The target was a cupin domain-containing protein from Flavobacteriales.

Target sequence: MKVETINTAGNWSVHWTESLKKAIQLGVNSHKIGQQLLLENKRVKIWHIELEPGKTLPFHKHDKPYFYVCHTRGSSRSYFSNGAVIETSYEPNDIKYFNNLNTKNFFIHNLENIGTTTLHFTTVEFTE

Starting minibinder: MKTITLTLKQLKALADAFEELEKVASKDKSPAYYRFRSAILRKLRKVAKIAKSLKDNGGDDDDVEVTFELDFDDDDDDDDDFF

The predicted pose of the binder on its target:
């Protein structure tokens, strides 16, 4: 997994359109961190993401510990509500874990497939 | 080779979730749901076995962290068609 900061937080000029800034507001109350919900109970949600080239998972909030597995080689771009823009290159079976998230330490972002392959993720959120 | 670090609380929650996912025979779920479920169960089965073993063998401190390997190159099943 290779992570590159394309735009630093607080810089709203070059990479940000008014449409993207407006779209952040849709993520403030969105906890749909994946596409298909495979399981939900009081402690865990398990999601799948199947993101075709050029498609975007809309802005959503992460305020709970979670991890994902990327099953495929590919590339993504995420726009963050603080103005950061991050590009990620994935290798098959790459894992990312965010264990320090809560209602006071959260982020809102989207996920765009900027590569030529379909991105497949399994995402596990610890909701308790 | 990929590793992940989870707390014992998180491992117990995963163990229970996978037992529940294995039992789901929902008449209202789509064929896509069952394809994803099968792929997910195969790729995370090792995690579930570790979590179940730790839960069954008396780990009491929920804040204890466990680091383990996730091996997705299990060739016992036909998961390659999914990815």
């Amino acid at each position: 997994m290779k992570v590159e900061t394309i735009n630093t937080a607080g810089n709203w000029s070059v990479h940000w359109t008014e449409s993207l800034k407006k779209a952040i507001q849709l993520g403030v109350n969105s906890h749909k961190i994946g596409q298909q919900l495979l399981l939900e109970n009081k402690r865990v949600k398990i999601w799948h993401i199947e993101l075709e080239p050029g498609k975007t998972l809309p802005f959503h909030k992460h305020d709970k510990p979670y991890f994902y597995v990327c099953h495929t080689r590919g590339s993504s771009r995420s726009y963050f509500s603080n103005g950061a823009v991050i590009e990620t290159s994935y290798e098959p079976n790459d894992i990312k874990y965010f264990n320090n998230l809560n209602t006071k330490n959260f982020f809102i972002h989207n996920l765009e497939n900027i590569g030529t392959t379909t991105l497949h993720f399994t995402t596990v959120e610890f909701t308790e | 080779m990929k590793t992940i670090t989870l707390t014992l609380k998180q491992l117990k929650a995963l163990a229970d979730a996978f037992e529940e996912l294995e039992k789901v025979a929902s008449k209202d779920k789509s064929p896509a749901y069952y394809r994803f479920r099968s792929a997910i169960l195969r790729k995370l089965r090792k995690v579930a076995k570790i979590a179940k073993s730790l839960k069954d063998n008396g780990g009491d401190d929920d804040d204890v962290e466990v680091t383990f390997e996730l091996d997705f190159d299990d060739d016992d099943d036909d998961d390659d068609d999914f990815f």

All structures here were generated by a model, and all effects on binding were predicted from them rather than measured.

## Round 1: E65D

With E65D, binding would probably be untouched, so the starting design remained the baseline. Neither Glu65, on the binder's second strand, nor the shorter Asp touched the target steadily. A new hydrogen bond from binder Lys43 to target Asn93 brought no evident benefit.

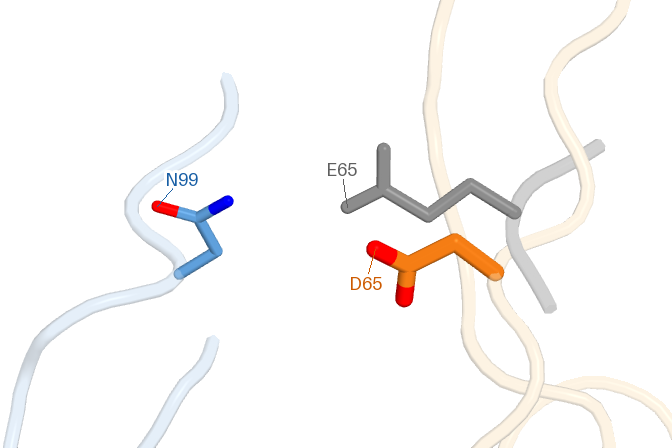
E65D is shown with target Asn99, with the old side chain in gray, the new one in orange and the target in blue. Each close-up shows one of several predicted models, with close polar atoms joined by dashes; the discussion ignores those that don't recur across predictions.

## Round 2: I4V

Carrying I4V, the binder was predicted to bind much like the baseline, and Ile4 stayed. Both side chains rested against target Phe67 from the binder's first strand, suggesting that this hydrophobic contact could spare a carbon.

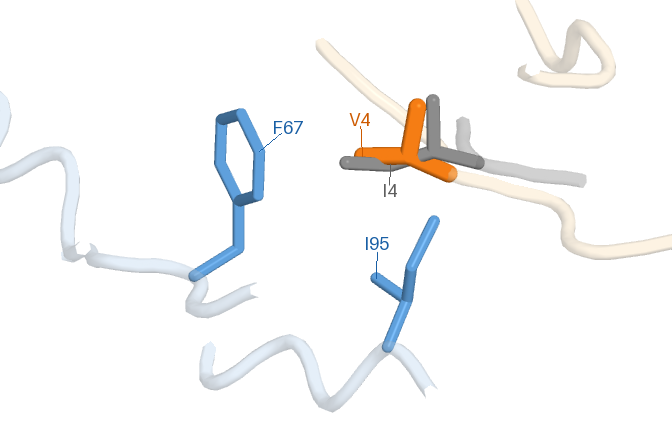
I4V is shown with target Phe67 and Ile95.

## Round 3: A17R/F36R/E65R

Owing to A17R/F36R/E65R, the modelled complex weakened greatly, and the set was dropped. Binder Ala17, on the first helix, had grazed target Leu39, Asn41, Val44 and Ile46, while binder Phe36 and Glu65 had no lasting contacts. Arg may have crowded the mostly nonpolar site at position 17, but the variant could not be placed reliably and no mutation was isolated.

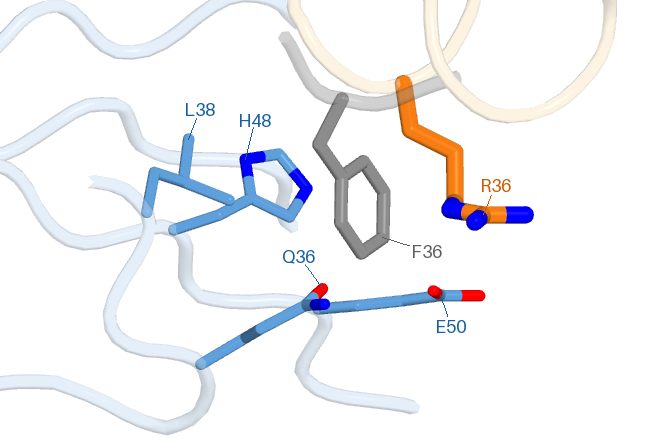
F36R is overlaid on the earlier pose, with target Gln36, Leu38, His48 and Glu50.

## Round 4: K2P/D16E/F36L

K2P/D16E/F36L against the baseline was a predicted tie and was not kept. Binder Pro2 gave up the lysine's salt bridge to target Asp94 but touched Ile95. Binder Glu16 preserved the salt bridge to target Arg43, and Leu36, on the binder's second helix, reached target His71. Gains and losses may have cancelled.

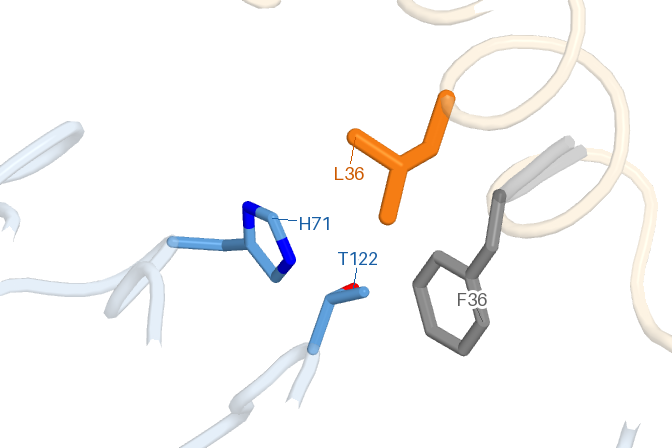
F36L is shown with target His71 and Thr122, the old binder overlaid on the new pose.

## Round 5: K2H/A17V/L44N

With K2H/A17V/L44N, binding would probably be severely compromised, so the baseline stood. The binder lost the lysine that paired with target Asp94, gained bulk at position 17 and became polar at position 44, a second-helix site without steady target contact. With no dependable pose, the cause remained unresolved.

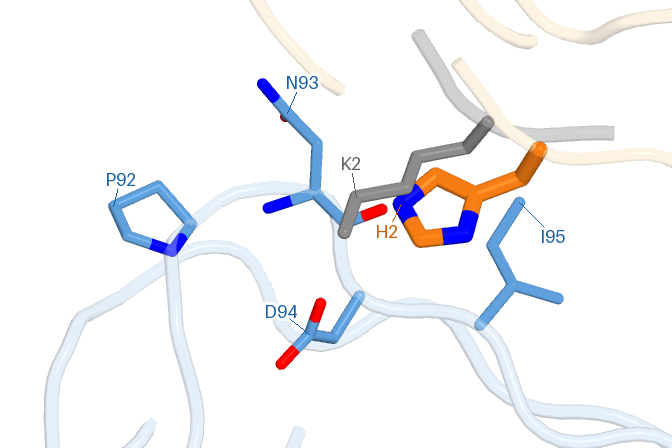
K2H is shown with target Pro92, Asn93, Asp94 and Ile95.

## Round 6: Q10V

Carrying Q10V, the binder was predicted to bind far worse, and the mutation was discarded. Gln10, on its first helix, had hydrogen-bonded to target Tyr97 and leaned on Phe126. Valine's short side chain cannot form that bond, a plausible explanation, although the variant's placement was uncertain.

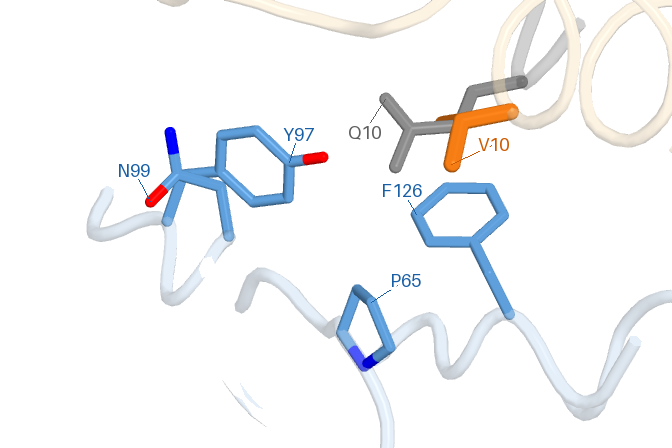
Q10V is shown with target Pro65, Tyr97, Asn99 and Phe126.

## Round 7: L14R

Owing to L14R, the predicted complex weakened sharply, and Leu14 stayed. This first-helix binder residue had nestled among target Phe67, Val124 and Phe126. No reliable pose emerged with Arg, probably because burying a charge in that hydrophobic patch was costly.

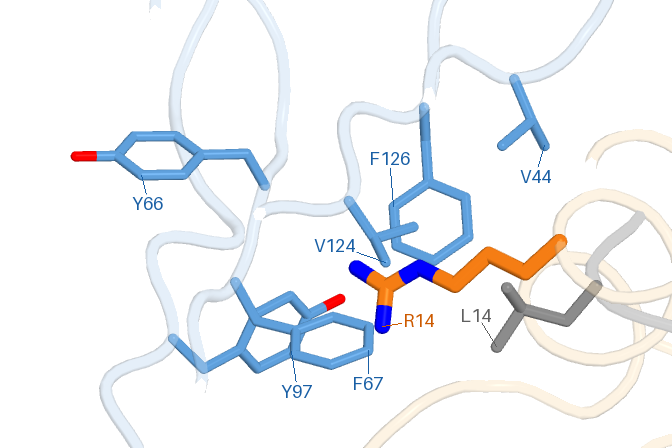
L14R is overlaid on the earlier pose, with target residues including Phe67, Val124 and Phe126.

## Round 8: V47I

For V47I against the baseline, the predicted advantage went to the variant, which became the new baseline. Val47, on the binder's second helix, had no steady partner, whereas the longer Ile reached target Phe67. Binder Arg35 also formed a salt bridge with target Glu50, and binder Phe36 met target His120. The gains apparently outweighed losses such as binder Leu14's contact with target Phe126.

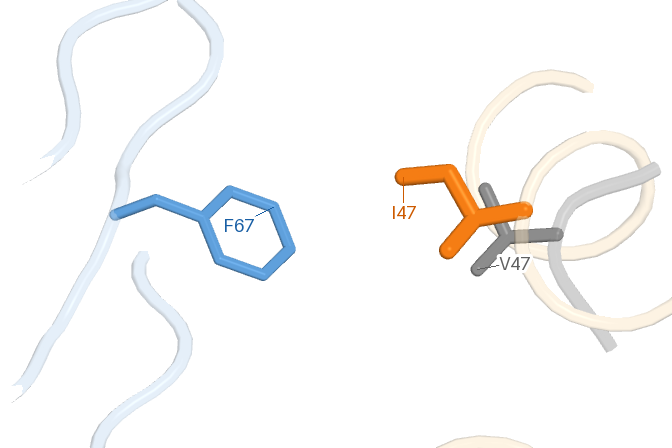
V47I is shown with target Phe67.

## Round 9: G59V

With G59V, binding would probably be improved, and it joined V47I in the baseline. This binder loop position made no steady target contact before or after, so any effect was presumably indirect. Binder Lys29 gained a hydrogen bond to the backbone of target Leu38, and the backbone of binder Ser30 gained one to target Gln36. Binder Leu14 recovered target Phe126, although binder Ile47 left target Phe67.

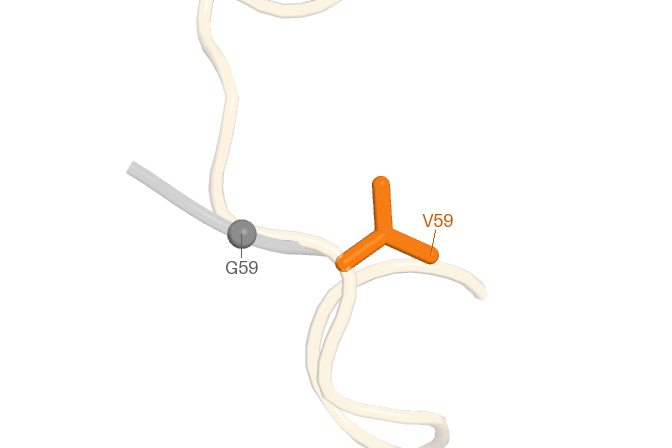
G59V is shown, with no target residue close enough to draw.

## Round 10: A17G

Carrying A17G, the binder was expected to bind worse than the baseline, and Ala17 stayed. Gly still brushed target Leu39, Asn41 and Val44, but no longer Ile46. Alanine's methyl group may have filled a small space while also stabilizing the helix better than flexible glycine.

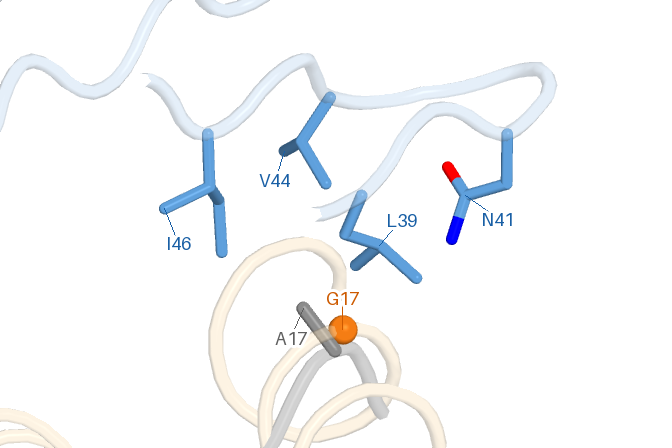
A17G is shown with target Leu39, Asn41, Val44 and Ile46.

## Round 11: K2P

Owing to K2P, the modelled complex weakened, and the mutation was rejected. Lys2, in the binder's opening loop, had lain along target Asn93, Asp94 and Ile95 and formed a salt bridge with Asp94. Pro kept only the Ile95 contact. Losing the charge pair probably mattered, a cost that the accompanying mutations may have masked in round 4.

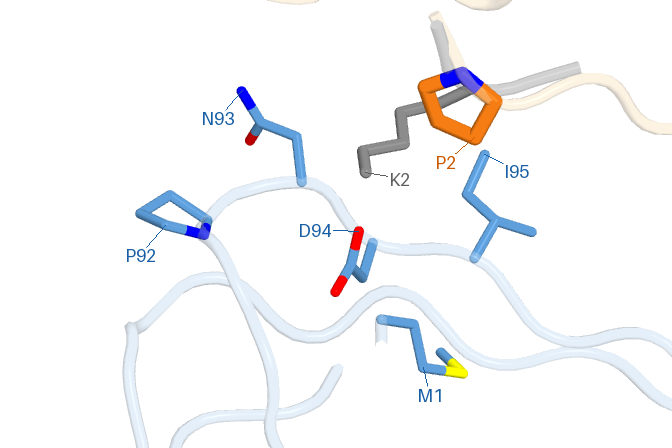
K2P is shown with target Met1 and Pro92 through Ile95.

## Round 12: L21F

For L21F, the predicted advantage went to the baseline, which was retained. Leu21, on the binder's first helix, had touched target Leu38, and Phe added Leu39. However, binder Lys29 and Ser30 lost their hydrogen bonds to the target, suggesting that the bulkier ring disturbed the neighboring fit.

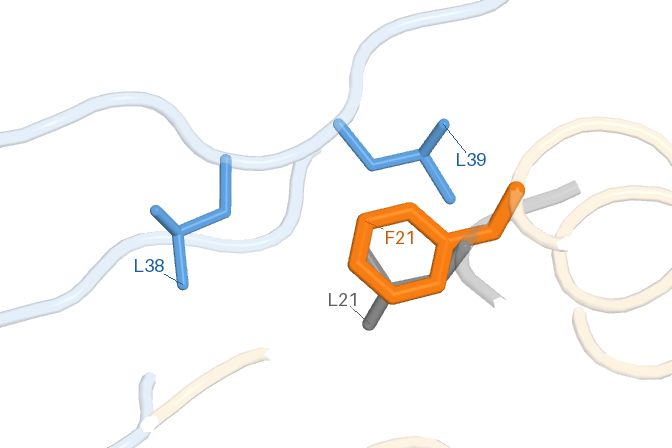
L21F is shown with target Leu38 and Leu39.

## Round 13: K2P/K12R/E20Q

With K2P/K12R/E20Q, binding would probably be heavily compromised, and none was kept. Binder Pro2 again forfeited the salt bridge to target Asp94. On the binder's first helix, Arg12 lost the lysine's faint contact with target Arg43, while Gln20 still touched target Leu39 and hydrogen-bonded to Asn41. K2P alone had cost less, and the contacts did not clearly explain the difference.

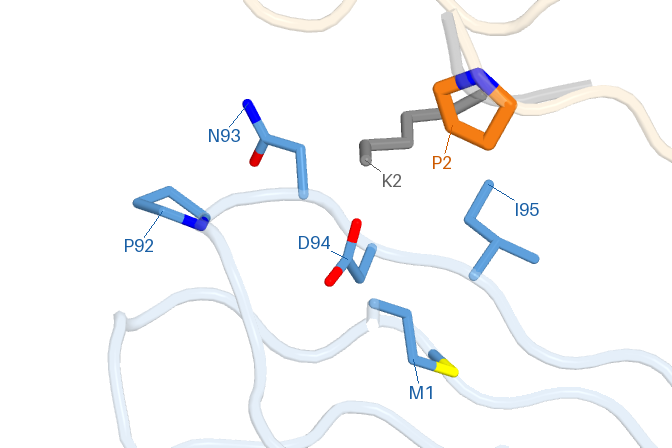
K2P is shown with target residues including Asn93, Asp94 and Ile95.

## Round 14: Y33E

Carrying Y33E, the binder was predicted to bind worse, so Tyr33 remained. Its ring, on the binder's second helix, had rested on target Leu38, whereas Glu found no steady partner. The hydrogen bonds from binder Lys29 and Ser30 also vanished. A carboxylate was probably a poor match for the target's nonpolar leucine.

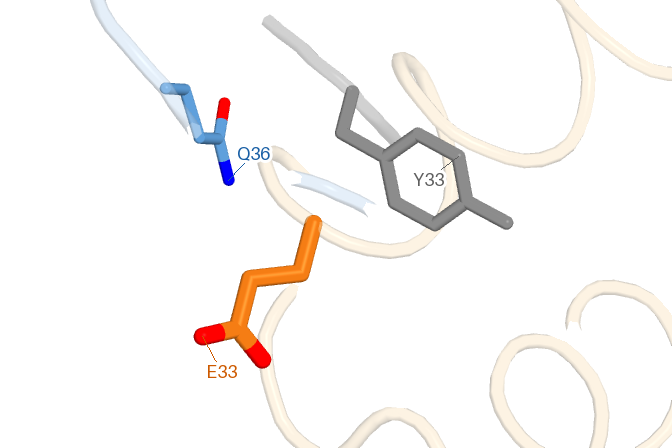
Y33E is shown with target Gln36, the old binder overlaid on the new pose.

## Round 15: F36D

Owing to F36D, the computed complex weakened greatly, and the baseline held. Binder Phe36 had by now settled against target His48, His71 and His120, but Asp only skimmed target Gln36 and Leu38. The small, charged side chain apparently could not replace a broad nonpolar surface against the histidine rings.

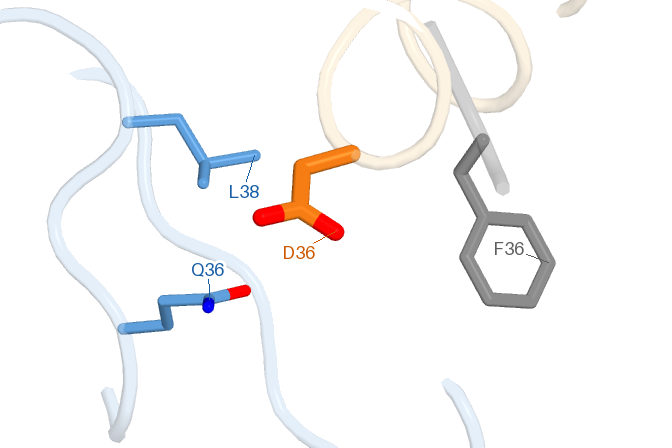
F36D is shown with target Gln36 and Leu38, the old binder overlaid on the new pose.

## Round 16: Q10R/V24K/R37L

For Q10R/V24K/R37L against the baseline, the predicted advantage went to the variant, and all three were kept. Binder Gln10 had hydrogen-bonded to target Asn99 and touched Phe126. The longer Arg retained both contacts, reached target Pro65 and hydrogen-bonded to Tyr97. Binder Lys24 newly grazed target Leu38, while binder position 37 still lacked a steady partner.

The pose also shifted: binder Met1 formed a backbone-to-backbone hydrogen bond with target Ile95, and binder Phe18 met target Ile46 and Val124. Arg10 plausibly helped, but its contribution was not isolated.

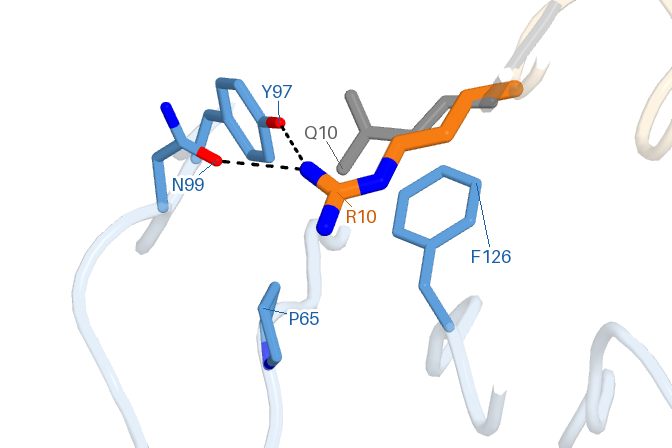
Q10R is shown with target Pro65, Tyr97, Asn99 and Phe126.

## What the predictions favored

The best design carried Q10R/V24K/R37L/V47I/G59V. It was predicted to bind far better than the start, with a confidently modelled interface.

Final sequence: MKTITLTLKRLKALADAFEELEKKASKDKSPAYYRFLSAILRKLRKIAKIAKSLKDNGVDDDDVEVTFELDFDDDDDDDDDFF

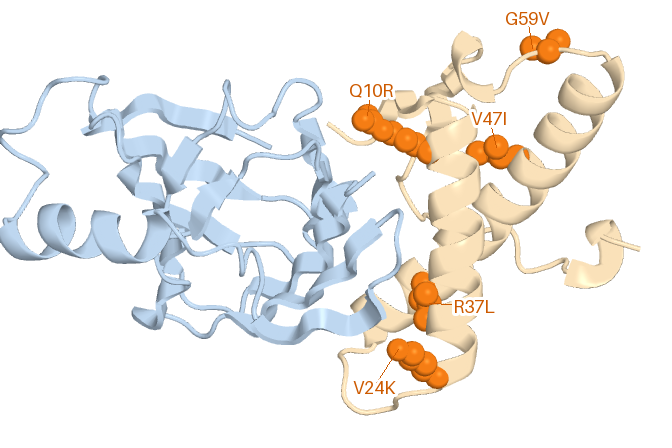
The final complex is shown with the target in pale blue, the binder in pale orange and the changed side chains as orange spheres.

The predictions favored a hydrophobic center, with binder Leu14 against target Phe67, Val124 and Phe126, supported by binder Leu6, Phe18 and either Ile or Val at position 4. Around target Leu38 and Leu39, they preferred Ala over Gly at binder position 17, Leu over Phe at 21 and Tyr over Glu at 33. Binder position 36 suited a sizeable nonpolar side chain near target His71. Binder Ile47 and Val59 were also favored, though neither was a main contact in the final model.

Among polar contacts, the predictions favored binder Lys2 opposite target Asp94, and a long hydrogen-bonding side chain at binder position 10 near target Tyr97 and Asn99. They argued against Pro at binder position 2, a short nonpolar residue at 10, and charges in place of packing residues, above all Arg at 14 and Asp at 36.